User: The target is a GMP phosphodiesterase delta subunit domain-containing protein.

Target sequence: MWFSFRMASTFVFLLPARVPKKILKCKAVSRELNFSSTEQMEKFRLEQKVYFKGQCLEEWFFEFGFVIPNSTNTWQSLIEAAPESQMMPASVLTGNVIIETKFFDDDLLVSTSRVRLFYV

Starting minibinder: NRSIPMTIGLYVPNDEELVRRLSRVLRAIAGDRLEVEREGDQTVFRVTADPNDQAFFFADALIMAVAFGAQ

Here is the predicted structure of the unmutated complex.
């Protein structure tokens, strides 16, 4: 199926995103995912990696769990920033950061995306 | 439907400049699918997108932009 191939390979590579550099001043942000799936999932989860110049500096794990087909689901996650003393400036980060996001059902890879950040 | 739209909500502090700049970036990507609402001490940016839509990946990546800085 096209989704299987596309999730593994194509348009998610090197997608640019412009992000306001002032976001680096936030101590935390929250993400709320509202979703439904036509397929049951046993252990729906996310892995996210933050790469700087090709080196993985941070790895985040988020688990939702069991997904009932066609149910309405809300998944909240808190994303906390590193202490300010450990933050790199936007001028160093811009163009050098890639966020890799992988959705799984347990060990089954569902999708992959890679986004390159430009702090503006 | 083989894909069901997702809504991604980004909760950020009510920093006037941050909210203004995020609104511009997210509006350019999501157009009318972006909803912006103040909820107490935070502003919520909600983007509705198909999981195969570029806007979904952009909104998700913007969340992770704050996580970066530790070494």
């Amino acid at each position: 199926m096209w989704f299987s191939f596309r999730m593994a390979s194509t348009f998610v590579f090197l997608l640019p995103a412009r992000v306001p550099k002032k976001i680096l001043k936030c101590k935390a942000v929250s993400r709320e995912l509202n979703f439904s799936s036509t397929e049951q999932m046993e252990k729906f989860r996310l892995e996210q990696k933050v790469y700087f110049k090709g080196q993985c500096l941070e790895e985040w794990f988020f688990e939702f769990g069991f997904v009932i087909p066609n149910s309405t689901n809300t998944w909240q996650s808190l994303i906390e920033a590193a202490p300010e003393s450990q933050m790199m400036p936007a001028s160093v980060l811009t163009g050098n950061v890639i966020i890799e996001t992988k959705f799984f059902d347990d060990d089954l890879l569902v999708s992959t995306s890679r986004v390159r950040l430009f702090y503006v | 439907n083989r894909s069901i739209p997702m809504t991604i909500g980004l909760y950020v502090p009510n920093d006037e400049e941050l909210v203004r700049r995020l609104s511009r970036v997210l509006r350019a990507i999501a157009g009318d699918r972006l909803e912006v609402e103040r909820e107490g001490d935070q502003t919520v940016f909600r983007v509705t997108a198909d999981p195969n839509d570029q806007a979904f990946f952009f909104a998700d990546a913007l969340i992770m932009a704050v996580a970066f800085g530790a070494q």

All structures and binding outcomes here are computed, not measured.

I63->A shortens a residue in binder helix 2 that touches target R31 and I79. I need a binder at least as good as the start. Does this mutant clear that bar?

Model: Yes, it is predicted to surpass it, and becomes the baseline. A63 keeps only the R31 contact. The smaller side chain may let the helix settle more comfortably.

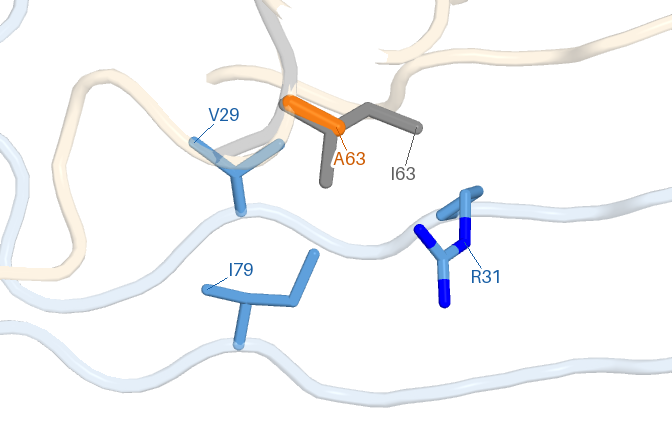
I63->A, with the old side chain gray, the new one orange, and target V29, R31 and I79 blue. These views use one predicted model apiece and draw its polar contacts as dashes; the text goes by what most predictions agree on, which may be fewer bonds.

User: Binder L18, in helix 1, touches target P20, K22 and I23. Would L18->I bind weaker or stronger?

Model: Probably neither; the predictions are roughly equal, so L18 stays. Isoleucine loses P20 but keeps the other two, apparently enough nonpolar contact.

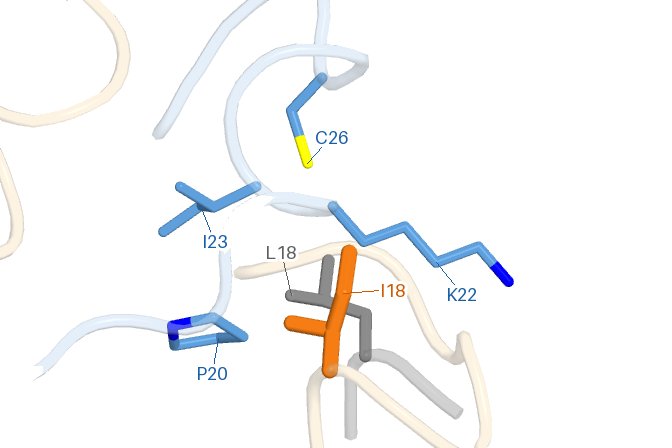
L18->I beside target P20, K22, I23 and C26.

User: Binder F58, in helix 2, rests against target A17. Does F58->K improve recognition?

Model: Yes, predicted recognition improves, and K58 joins the baseline. It touches target L15 and A17 and hydrogen-bonds to the P16 backbone. Lysine probably suits this spot by pairing a hydrocarbon stem with a polar tip.

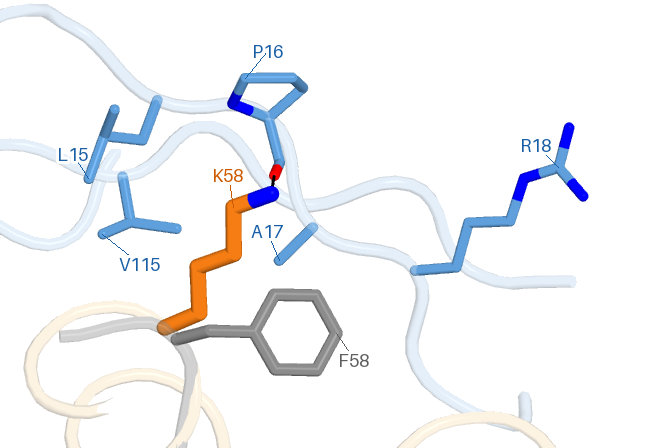
F58->K beside target L15, P16 and A17.

User: Binder E17, in helix 1, touches target K22. Binder A65, in helix 2, meets target V19, I23 and Y119. Does E17->R + A65->S at least equal the baseline?

Model: Yes, it matches it in prediction, but is not kept. R17 still touches K22. S65 loses I23, while its backbone retains a hydrogen bond to Y119, perhaps because serine is also small.

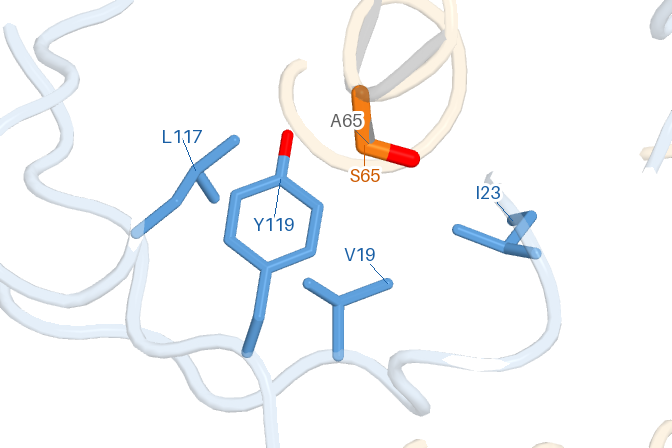
A65->S beside target V19, I23 and Y119.

User: Binder Y11, in strand 1, hydrogen-bonds to target S30 and E32. Binder F57, in helix 2, touches target S113. Is Y11->I + F57->Q weaker or stronger?

Model: Stronger, by prediction, and both carry forward. I11 loses E32 but keeps the backbone bond to S30, while Q57 reaches target L15 as well as S113. Glutamine may suit that partly polar surface, though this pair cannot assign the credit.

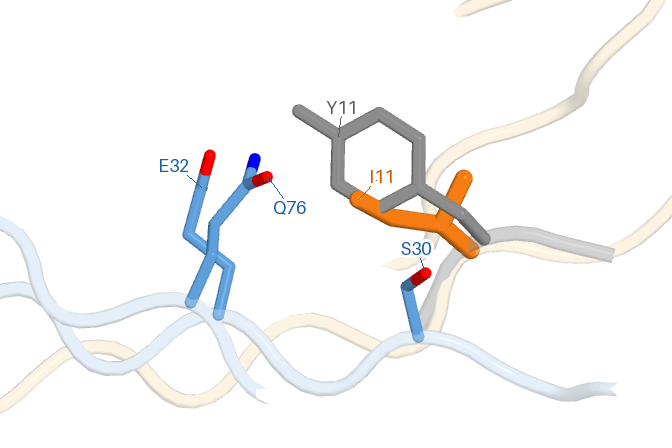
Y11->I beside target S30, E32 and Q76.

User: Binder G9, in strand 1, pairs with target E32's backbone. Binder D60, in helix 2, forms a salt bridge with target R31 and hydrogen bonds with Q48 and T101. Does G9->S + D60->Q improve recognition?

Model: No, modelled recognition is unaffected, and the baseline stands. S9 adds packing against E32, which loses its salt bridge to binder R46. Q60 hydrogen-bonds only to R31. Gains and losses may cancel.

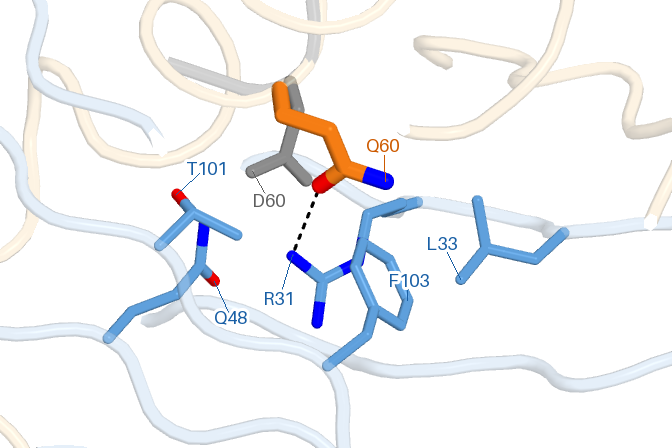
D60->Q beside target R31, Q48 and T101.

User: Binder R21, in helix 1, touches target P20, and binder Q57 touches target L15 and S113. Does R21->Y + Q57->V measure up to the baseline?

Model: No, it is predicted to fall short and is dropped. Both positions keep their partners, though binder K58 loses L15. Valine's poor helix propensity might contribute, but either replacement could be responsible.

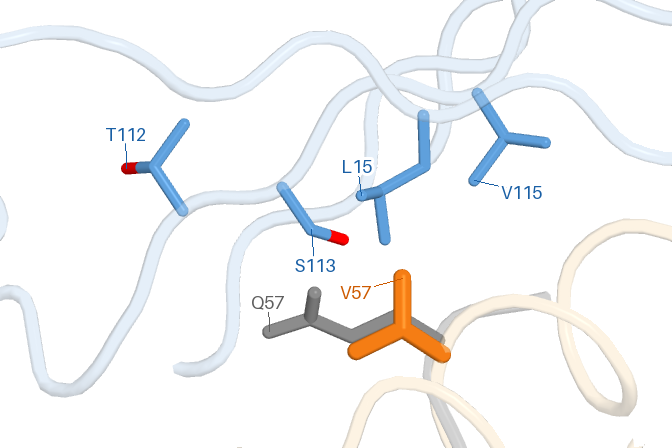
Q57->V beside target L15 and S113.

User: Binder D60 bonds with target R31, Q48 and T101, and binder loop residue A67 touches target W60. Would D60->L + A67->S bind weaker or stronger?

Model: Roughly equal binding is expected, so neither is adopted. L60 lies against target R31, T101 and F103, with a backbone hydrogen bond to R31. S67 adds a hydrogen bond to target E58. These may offset the lost salt bridge.

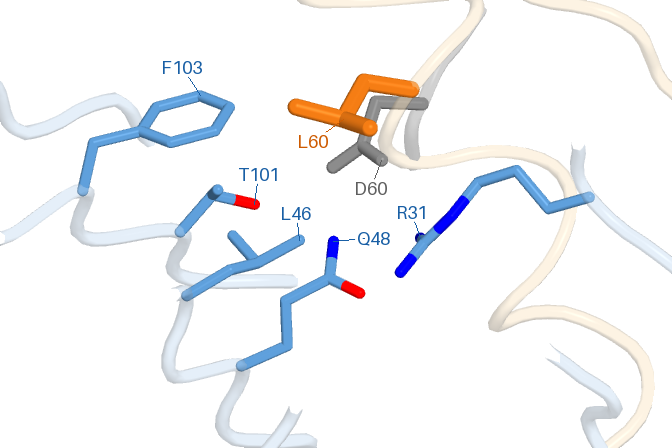
D60->L beside target R31, L46, Q48, T101 and F103.

User: Does D60->L alone, replacing that same salt-bridging aspartate, improve recognition?

Model: No, computed recognition is unchanged, and D60 stays. Leucine again meets target R31 and F103, suggesting that nonpolar packing can substitute for the charge pair without help from binder S67.

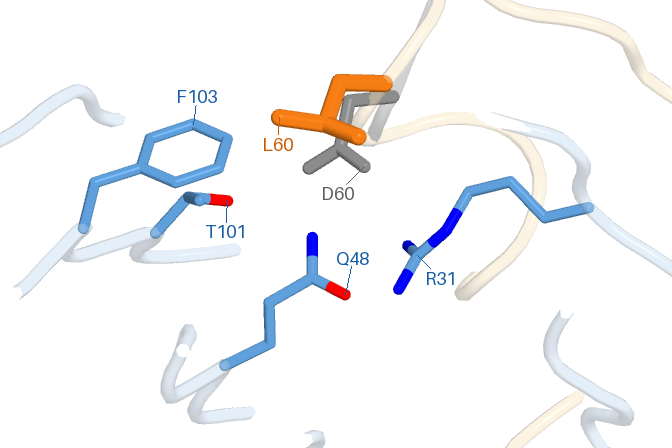
D60->L beside target R31, Q48, T101 and F103.

User: A67->T enlarges the binder residue resting on target W60. Is this mutant at least as good?

Model: Yes, a predicted match, leaving the baseline as it is. T67 keeps W60, reaches target I79 and hydrogen-bonds to E58. The cost of shedding water from polar groups may cancel the benefit.

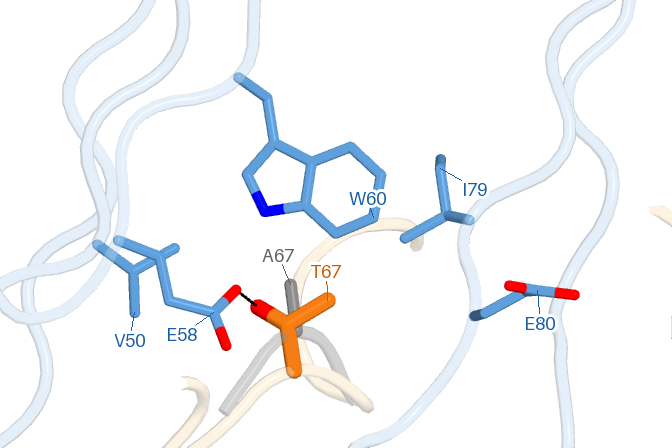
A67->T beside target E58, W60 and I79.

User: Binder Q57 touches target L15 and S113, while binder loop residue A70 has no steady partner. Is Q57->M + A70->Y weaker or stronger?

Model: Probably neither, by prediction, so the baseline holds. M57 keeps both contacts, and Y70 only grazes target A81, A82 and Q86, likely too lightly to matter.

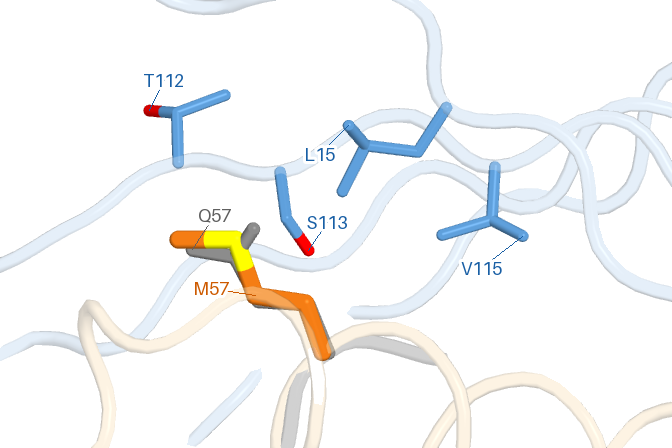
Q57->M beside target L15 and S113.

User: Binder I11 pairs with target S30. Does restoring tyrosine with I11->Y improve recognition?

Model: No, predicted recognition is unaffected, and I11 stays. Tyrosine regains its packing and hydrogen bond with target E32 to no evident benefit. This suggests that F57->Q drove the earlier paired gain.

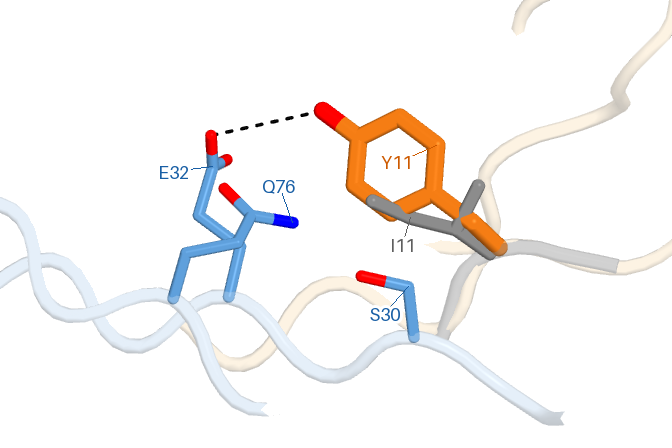
I11->Y beside target S30, E32 and Q76.

User: Binder E17 currently forms a salt bridge with target K22, and binder A70 lacks a stable contact. Does E17->R + A70->R reach the baseline?

Model: Yes, it is modelled as a match, though not carried forward. R17 touches K22 without the bridge. R70 lies against target E58 and makes a backbone hydrogen bond with it, possibly compensating.

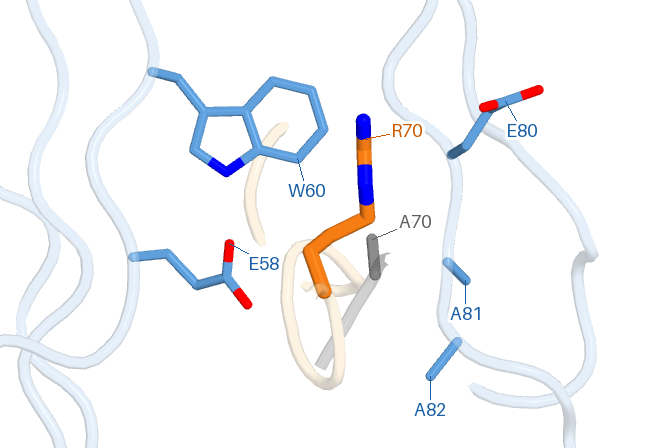
A70->R beside target E58, W60 and E80.

User: Binder L10, in strand 1, brushes target S30. Binder A61, in helix 2, sits against target I99 and V115. Would L10->F + A61->Q bind weaker or stronger?

Model: Far weaker, the prediction says, so it is dropped. F10 meets target V29. Q61 keeps alanine's partners and hydrogen-bonds to target T101, which loses its bond to binder D60. Glutamine may crowd a nonpolar site, or phenylalanine may disturb the strand; the two effects are not separated.

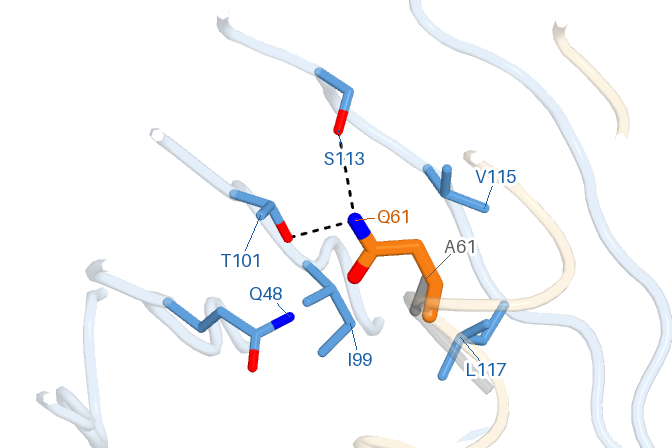
A61->Q beside target I99, T101 and V115.

User: Binder loop residue P51 touches target F103, and binder L62, in helix 2, touches target V19. Does P51->I + L62->I improve recognition?

Model: Yes, modelled recognition improves, making this the baseline. I62 keeps V19, I51 touches target S111 as well as F103, and binder N52 gains a hydrogen bond to S111. Removing proline may free the loop to fit, though neither replacement is tested alone.

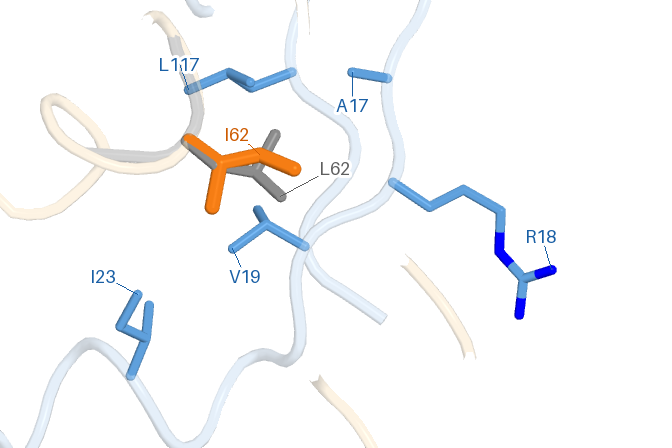
L62->I beside target A17, V19 and I23.

User: R21->E reverses the charge of the binder residue lying on target P20. Does it at least equal the baseline?

Model: Yes, it is expected to match, and R21 stays. E21 still touches P20, so that contact probably depends on the side chain's stem more than its charge.

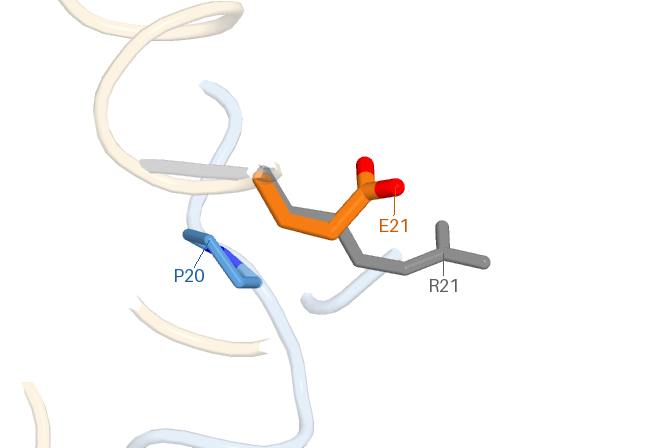
R21->E beside target P20.

User: Binder loop residue F68 nestles among target V50, L57, M87, M88, L93 and V97. Is F68->M weaker or stronger?

Model: Probably neither; computed binding is similar, and F68 remains. Methionine keeps V50, L93 and V97, which may be the part of this hydrophobic patch that matters most.

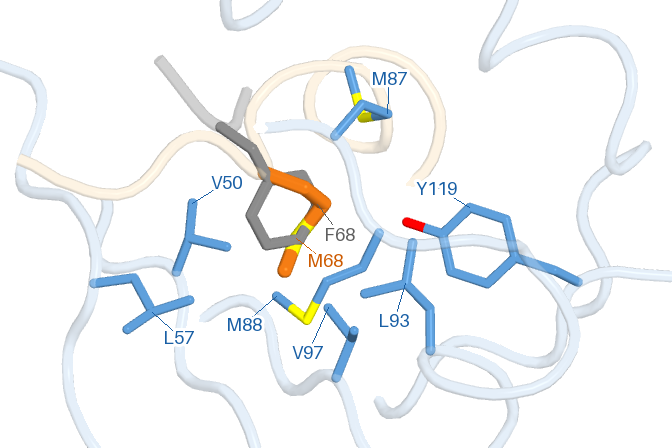
F68->M among target V50, L57, M87, M88, L93 and V97.

User: Which design is best overall?

Model: The one carrying Y11->I + P51->I + F57->Q + F58->K + L62->I + I63->A. It is predicted to bind far better than the start, with a confidently modelled interface.

Its sequence: NRSIPMTIGLIVPNDEELVRRLSRVLRAIAGDRLEVEREGDQTVFRVTADINDQAFQKADAIAMAVAFGAQ

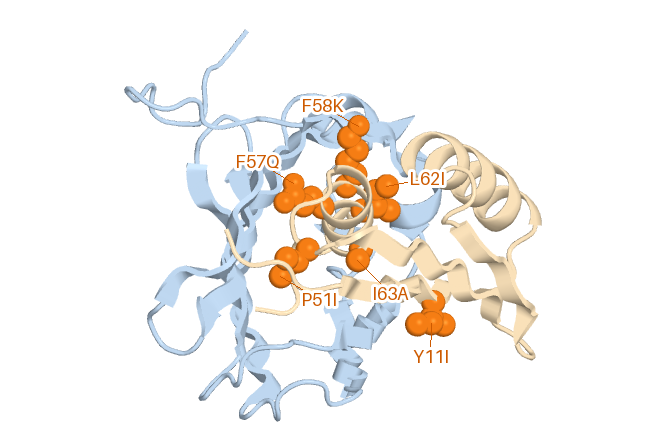
The final complex, with the target pale blue, the binder pale orange, and side chains that differ from the start as orange spheres.

User: What does this target want from a binder?

Model: The predictions favor a strand and a helix working together. Binder T7, G9 and I11 pair through their backbones with target N34, E32 and S30, and position 11 accepts isoleucine or tyrosine. Binder M64 and F68 cover hydrophobic patches around target W60 and V97, with methionine also serving at 68. Helix 1 adds packing around target P20 and tolerates charge reversal at binder positions 17 and 21.

In binder helix 2, the predictions favor small alanine at 63, lysine at 58 to reach the target backbone, and flexible glutamine or methionine at 57. Position 60 can meet target R31 with either aspartate or leucine. Isoleucines at binder positions 51 and 62 are favored as a pair, while extra contacts from 67 and 70 bring no evident gain.

The combinations to avoid are R21->Y + Q57->V and, above all, L10->F + A61->Q, so keeping binder L10 and a small residue at 61 is the safer reading of the predictions.